User: The target is a DUF4825 domain-containing protein from Staphylococcaceae.

Target sequence: MKTKLSFMSLLVGIMLLSACSGGSDDNLMDMGSLTEGSWMGYNGEAVENEEMMTTDYIDYDPSNTYEINRSSYVSYFNGEDFIETIQYSGEPPMTLNTVEEADRIMVSFNQYNEDSINLTTAE

Starting nanobody, numbered sequentially rather than by an antibody scheme: QLQLVESGGGLVQAGGSLRLSCTASGSTDDMGWFRQGPGKEREFVAYILSSDGSTYYADSVKGRFTISRDNAKNTLYLQMNSLKSEDTAVYYCAADASQRDLRFVWGKGTRVTVSS

Predicted starting complex, target first:
């Protein structure tokens, strides 16, 4: 099991594990920790937009291949140091660029896609 | 469908100025400029919001470059002052065609060469 607990708000007595659910419902995005009303811009500043939502930090390993199924902005970080924001769109699934120096990401997306957006690793 | 056409690139001496233009063939949401220098990956330069005209810049160009937009002409501008050799790049116009769908469209680019 990956040690991903550092990105999640951990409440006493509750831990959500996806290890026993197989298949395509292994979403890496924490939909319980969304910041509403902004996206992480291309220069690392939050940009106000009432339709947008942004995740908290998600552990990122550049040796993995990641896929996202809806148009989004993905912001790459080394620690808390912003590297870049890349926009992904087109025919799903979209493969994320590999950012070798990054160790975490945030995903910003339009709330229209809140119930369908899915970030996964590919084999 | 949406097309972006850049112009205004050229050869300029360090310390000089250039103004780039980008004309869109239809409606856009946010727009911006990106650039790709020799042997480098494409990088962010500046963008401007359609909602309120707020502007954002890469640290490397802040204070020297100004992005602006003329909605009546569907034209995006980049005023580049105090140019440096590291500003040498192909400059690309980009637009979010719809923030809901995040459909990103690129122009073909305009070359800027800053000589010492």
């Amino acid at each position: 099991m990956k040690t991903k607990l550092s990105f999640m708000s951990l409440l006493v007595g509750i831990m959500l594990l996806s290890a026993c659910s197989g298949g395509s419902d292994d979403n890496l995005m924490d939909m319980g920790s969304l910041t509403e009303g902004s996206w992480m811009g291309y220069n690392g500043e939050a940009v106000e937009n009432e339709e947008m939502m942004t995740t908290d930090y998600i552990d990122y390993d550049p040796s993995n291949t990641y896929e996202i199924n809806r148009s989004s902005y993905v912001s790459y970080f080394n620690g808390e140091d912003f590297i870049e924001t890349i926009q992904y769109s087109g025919e799903p699934p979209m493969t994320l660029n590999t950012v070798e120096e990054a160790d975490r990401i945030m995903v910003s997306f339009n709330q229209y896609n809140e119930d369908s957006i899915n970030l996964t690793t590919a084999e | 469908q949406l097309q972006l056409v850049e112009s205004g690139g050229g050869l300029v001496q360090a310390g000089g100025s250039l103004r780039l233009s980008c004309t869109a063939s239809g409606s856009t949401d946010d727009m911006g400029w990106f650039r790709q220098g020799p042997g480098k990956e494409r990088e962010f330069v500046a963008y401007i919001l359609s909602s309120d005209g707020s502007t954002y810049y890469a640290d490397s160009v802040k204070g020297r470059f100004t992005i602006s937009r003329d909605n009546a002409k569907n034209t995006l501008y980049l005023q580049m002052n105090s140019l440096k050799s590291e500003d040498t790049a192909v400059y690309y116009c980009a637009a979010d065609a719809s923030q809901r769908d995040l459909r990103f469209v690129w122009g073909k680019g305009t070359r800027v060469t800053v000589s010492s």

Model: All structures and effects on binding described here are computed predictions, not laboratory measurements.

User: What does L49Y do in the first trial?

Model: Predicted affinity falls sharply against the starting design, which remains the reference. The binder's L49, in CDR2, rests against V47 on a target strand. With tyrosine, the nanobody cannot be placed reliably, perhaps because the ring is too large for that spot.

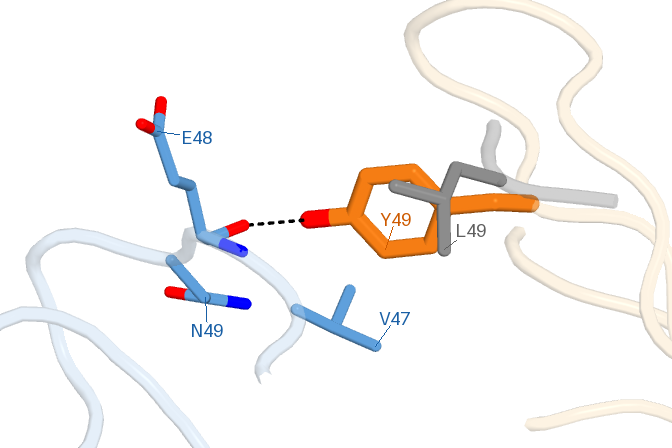
L49Y near target V47, E48 and N49, with the old side chain gray, the new one orange and target residues blue. Each close-up shows one of several predicted models, with close polar atoms joined by dashes; a bond that most other predictions lack is treated as absent in the text.

User: What about R100A, in CDR3?

Model: It comes out behind in the prediction. Arginine lies against Y112 in a target loop, and the alanine variant has no dependable binding geometry. A methyl group is probably too short to cover that ring.

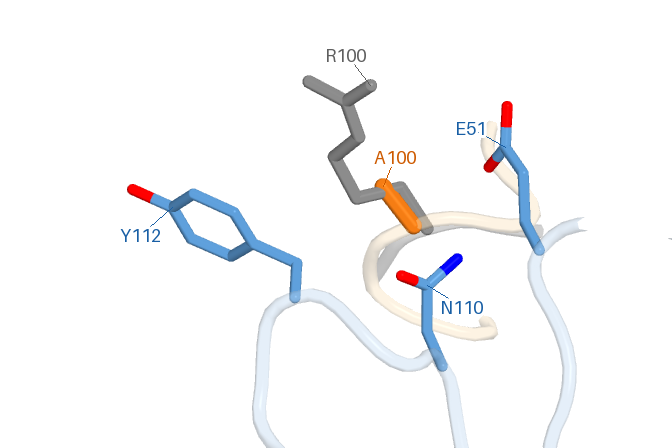
R100A beside target E51, N110 and Y112.

User: And Q99P, next door?

Model: This is expected to reduce affinity. Glutamine only grazes the target's N49, M52, Y73 and N110, yet proline leaves the complex uncertain. Proline restricts the backbone and lacks an amide hydrogen, so it may distort CDR3.

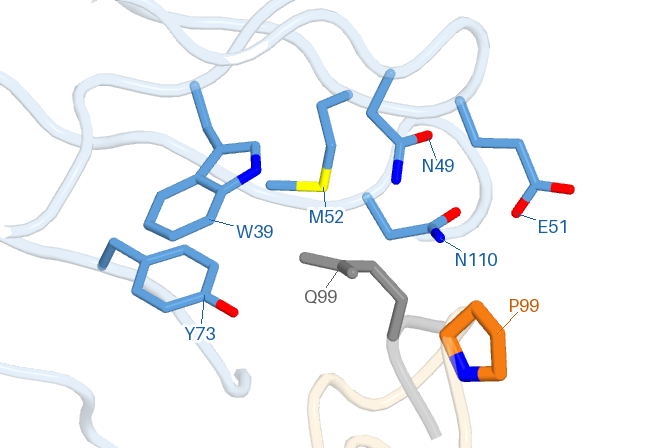
Q99P with target N49, M52, Y73 and N110.

User: How does Y56V fare?

Model: It is predicted to be strongly deleterious. The binder's Y56, at the edge of CDR2, leans on the target's E45 and V47. No convincing arrangement emerges with valine, whose short, branched side chain may not reach this surface.

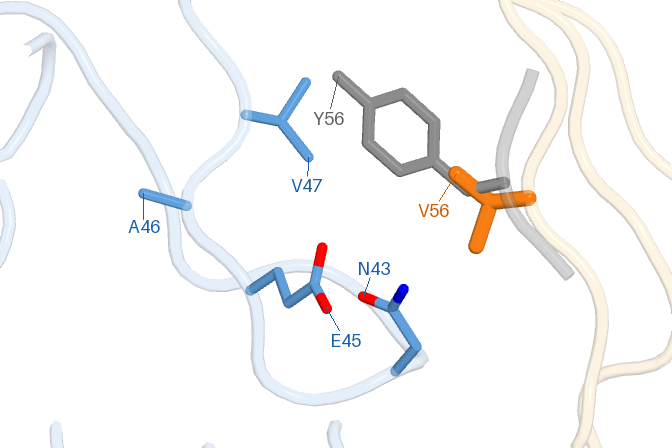
Y56V near target N43, E45 and V47.

User: And Y56L?

Model: This mutation is predicted to be neutral, so the reference stays. Leucine keeps the contact with target V47 and trades E45 for N43, while the binder's D96 loses its hydrogen bond to target Y73. An aromatic ring appears dispensable at position 56.

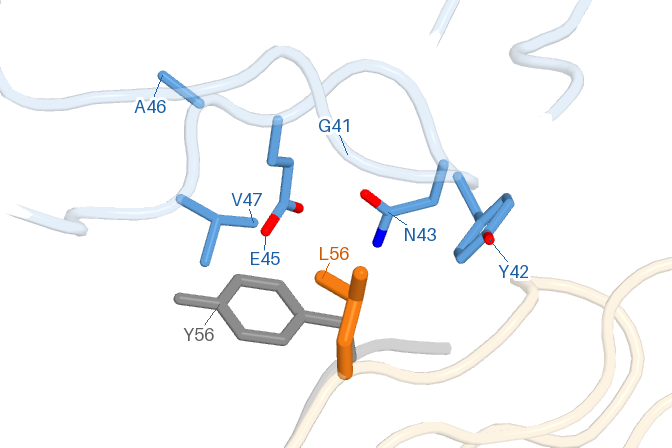
Y56L alongside target N43, E45 and V47.

User: What happens with L102K?

Model: It comes out far behind in the prediction. The binder's L102, in CDR3, nestles against the target's S71, S72 and Y73, with backbone hydrogen bonds to Q87 and S89. The lysine variant finds no settled placement, plausibly because burying a charge there is costly.

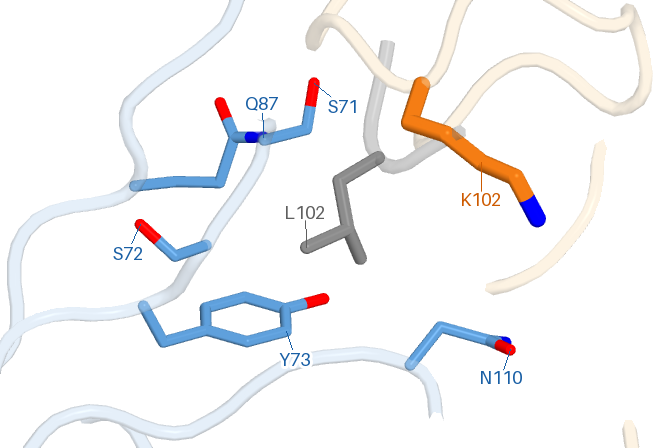
L102K laid onto the reference pose, near target S71, S72, Y73 and Q87.

User: What about the uncharged L102Q?

Model: Predicted affinity again falls steeply. No trustworthy interface replaces leucine's fit against target S71, S72 and Y73. Charge alone cannot explain both results, which suggests that the site prefers a nonpolar side chain.

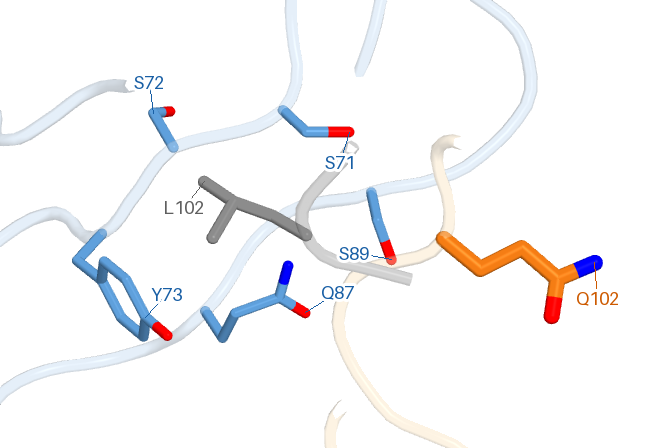
L102Q overlaid on the reference pose, with target S71, S72, Y73, Q87 and S89.

User: What does Y56M do?

Model: Predicted affinity rises, and this variant becomes the reference. Where tyrosine met the target's E45 and V47, methionine lies across W39, G41, Y42 and N43. Its long, flexible chain may follow this strand and loop better than tyrosine, leucine or valine can. The gain comes despite losing the hydrogen bond from binder D96 to target Y73.

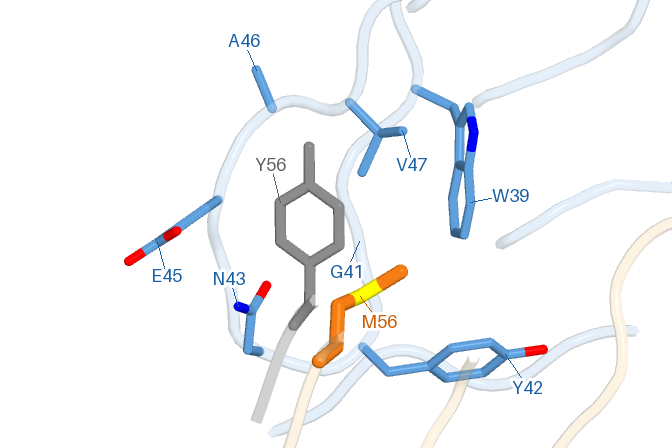
Y56M among target W39, G41, Y42, N43, E45 and V47.

User: And D96L on that background?

Model: It is predicted to be beneficial and joins Y56M in the reference. This CDR3 aspartate now only brushes target Y73, and leucine makes no lasting target contact. The binder's F104 also loses contact with target Y42, so the contacts do not explain the gain. Removing a poorly paired charge, or better packing within the loop, might contribute.

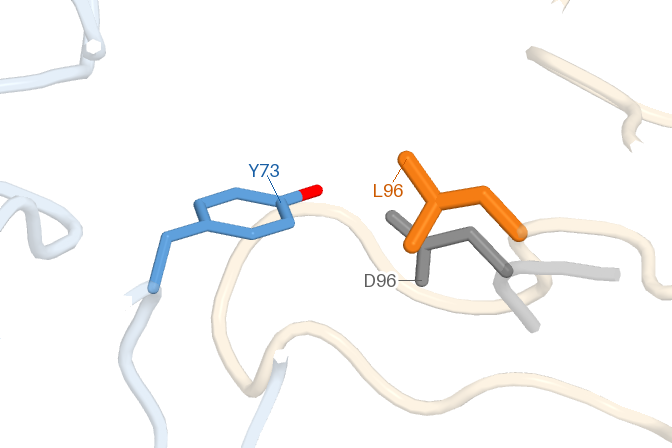
D96L next to target Y73.

User: How does L102D compare?

Model: It is expected to reduce affinity greatly. In the reference, leucine touches the target's M52, S71, S72 and Y73 and forms a backbone hydrogen bond with Q87. Aspartate leaves the binding mode unresolved, probably because a short, charged group suits the nonpolar surfaces of M52 and Y73 poorly.

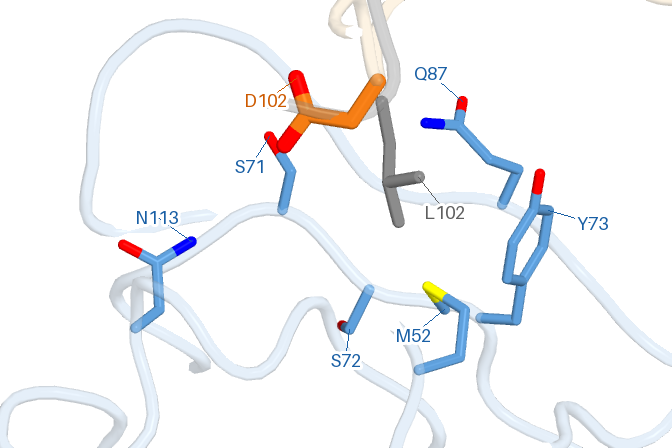
L102D placed on the reference pose, near target M52, S71, S72, Y73 and Q87.

User: What about Y47L?

Model: Predicted affinity falls. At this position just before CDR2, leucine still meets the target's W39 and Y42, as tyrosine does, but binder L49 loses its contact with target V47. The broad ring may match the two aromatics better and help position its neighbor.

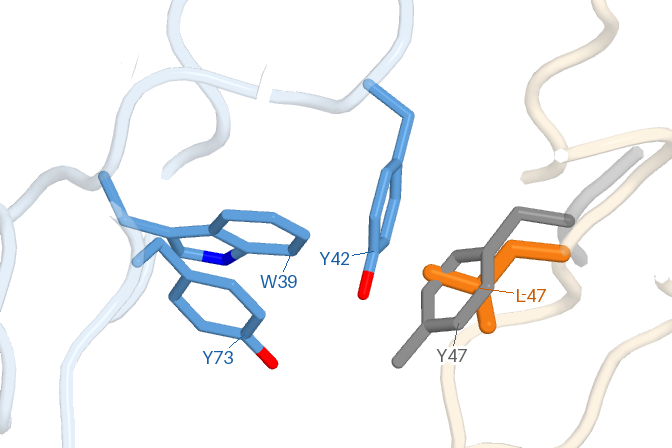
Y47L with target W39, Y42 and Y73.

User: What is the result of R100H/F104M?

Model: The pair comes out ahead in the prediction and is carried into the reference. Histidine preserves arginine's contact with target Y112 and adds a backbone hydrogen bond to N110. Further along CDR3, phenylalanine touches target Y73 and Q87, whereas methionine keeps Q87 and gains a backbone hydrogen bond to S89. Binder L102 loses its contact with target S72. The new bonds suggest a better seated loop, but neither mutation can be credited alone.

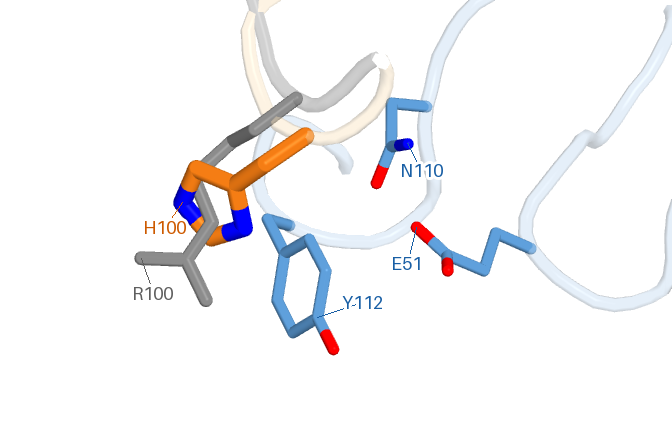
R100H beside target E51, N110 and Y112.

User: And Y47R/R103S?

Model: Together they are predicted to be highly deleterious. The binder's Y47 sits against target W39 and Y42, while its R103 in CDR3 only skims target S89. The double variant has no reliable placement. Putting a charge against the aromatic patch is a plausible cause, although this trial cannot separate the two mutations.

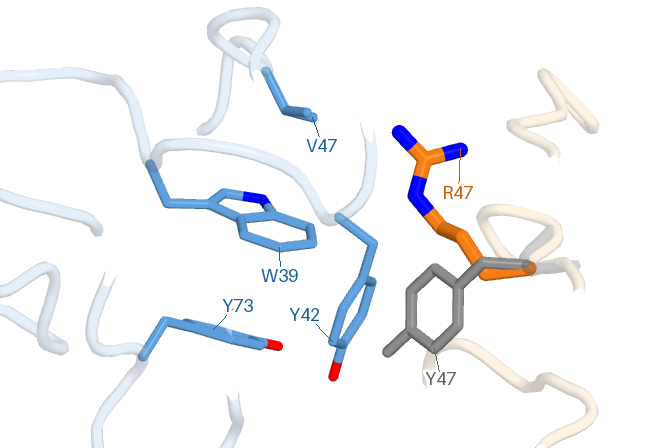
Y47R superimposed on the reference pose, near target W39, Y42, V47 and Y73.

User: How does L96Q do?

Model: Predicted affinity falls by a wide margin. Leucine hardly reaches the target's Y73 and Q87, whereas glutamine forms a hydrogen bond to Y73, so the contacts do not account for the loss. A polar group must shed water to enter an interface, and the new bond may not repay that cost.

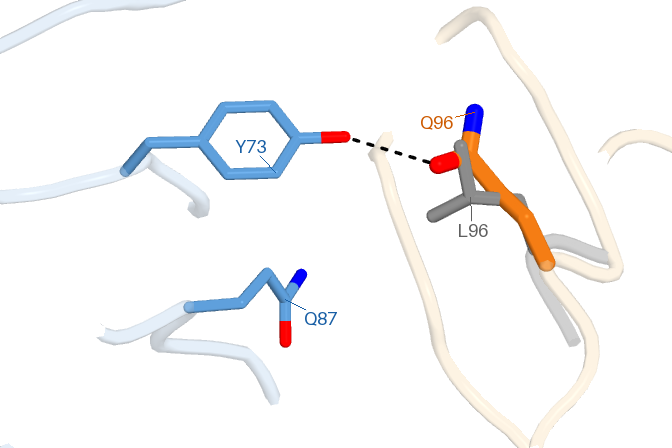
L96Q near target Y73 and Q87.

User: What about L102Y?

Model: It lands far behind the reference in the prediction. Leucine fits against target M52, S71 and Y73, but tyrosine yields no well-defined complex. Taken with lysine, glutamine and aspartate, this suggests that the site selects for size and shape as well as nonpolar character.

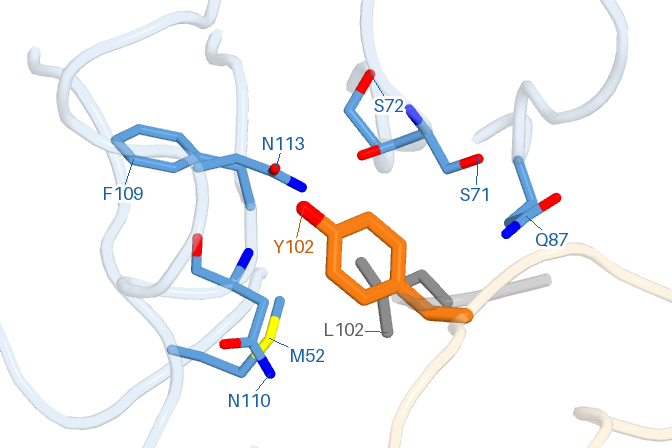
L102Y laid onto the reference pose, with target M52, S71, S72, Q87 and F109.

User: And L96F?

Model: This is expected to reduce affinity severely. Leucine makes only glancing contact with target Y73 and Q87, and with phenylalanine the nanobody's position becomes uncertain. Being hydrophobic seems insufficient here, as a rigid ring may crowd the loop or the target.

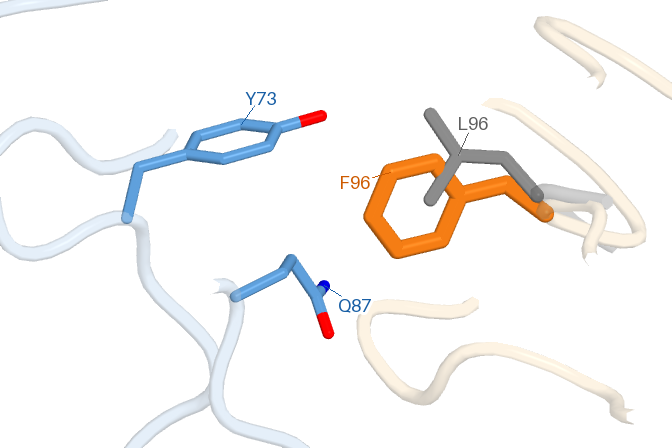
L96F overlaid on the reference pose, beside target Y73 and Q87.

User: What does D30E do, in CDR1?

Model: It is predicted to be deleterious. Aspartate lightly touches target W39, and glutamate holds no steady contact. Elsewhere, binder Y47 parts from target W39, binder M104 no longer lies against target Q87, and binder H100 loses its backbone hydrogen bond to target N110. Binder L102 does regain target S72. One extra methylene may shift how the whole nanobody sits.

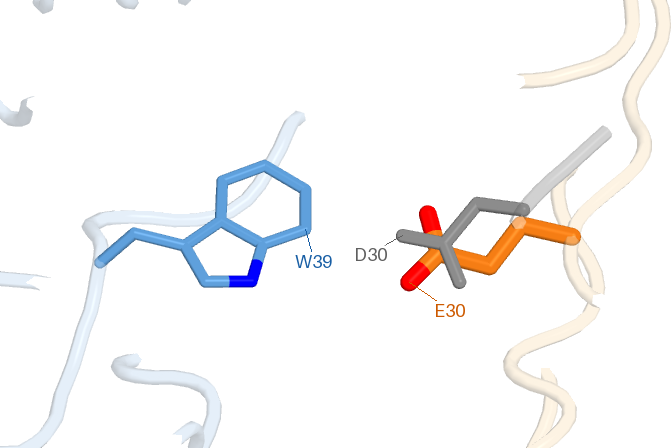
D30E next to target W39.

User: How about L49W/D101S?

Model: Predicted affinity falls a long way. Binder L49 contacts target V47, while binder D101 in CDR3 only brushes target S71, and no credible arrangement emerges once both change. Crowding by tryptophan would agree with L49Y, but D101S may contribute too.

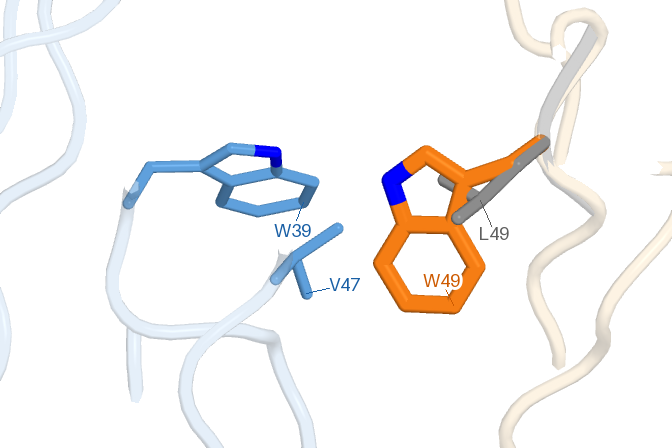
L49W placed on the reference pose, near target W39 and V47.

User: And M104N?

Model: It comes out behind in the prediction. Asparagine forms a hydrogen bond to target Q87, replacing methionine's packing there and its backbone bond to S89. Binder H100 also loses its backbone bond to target N110, though binder L102 recovers contact with target S72. The longer, nonpolar side chain may hold CDR3 in a more favorable position.

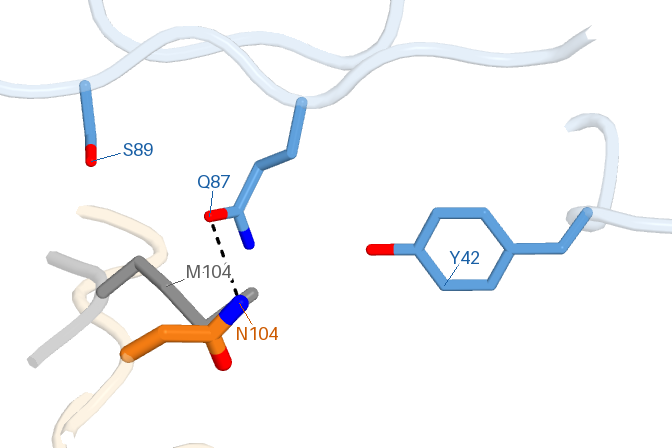
M104N with target Y42, Q87 and S89.

User: Which design is best overall?

Model: The Y56M/D96L/R100H/F104M variant, which comes out far ahead of the start in the prediction and has a confidently modelled interface.

Its sequence: QLQLVESGGGLVQAGGSLRLSCTASGSTDDMGWFRQGPGKEREFVAYILSSDGSTMYADSVKGRFTISRDNAKNTLYLQMNSLKSEDTAVYYCAALASQHDLRMVWGKGTRVTVSS

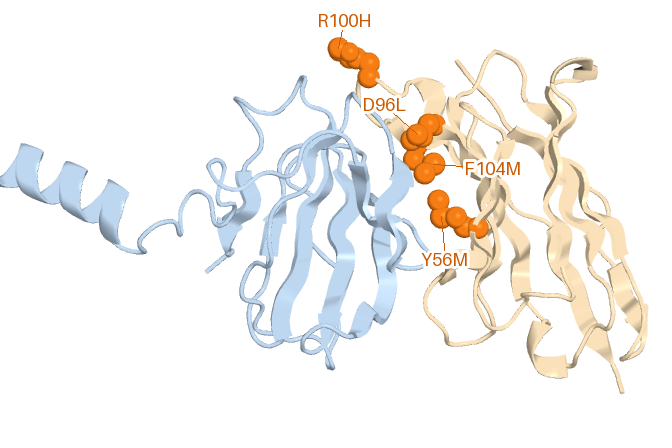
The whole final complex, with the target pale blue, the binder pale orange and the side chains that differ from the start as orange spheres.

User: What does this target want from a binder?

Model: The predictions favor covering two patches. The first centers on the target's W39 and Y42. Binder F34 and F44 meet target Y42, while binder Y47 and M56 each touch both rings. Tyrosine is preferred over leucine at 47, and flexible methionine is the best residue tried at 56. Nearby, binder L49 offers a suitably modest side chain to target V47.

The second patch is gripped by CDR3. Binder L102, against target M52, S71 and Y73, tolerates none of the replacements tried. Binder Q99 hydrogen bonds to target N49, and backbone hydrogen bonds link binder positions 99 and 100 to target N110, 102 to Q87, and 104 to S89. Histidine at 100, against target Y112, and methionine at 104, against target Q87, are favored as a pair. Leucine at 96 and aspartate at 30 are preferred despite little direct contact.

On the binder, the predictions argue against large rings at 49, 96 and 102, polar or charged residues at 96 and 102, short side chains at 56, 100 and 104, and proline at 99. They favor well-sized nonpolar side chains and preserved backbone bonds over the added side-chain hydrogen bonds tried at 96 and 104.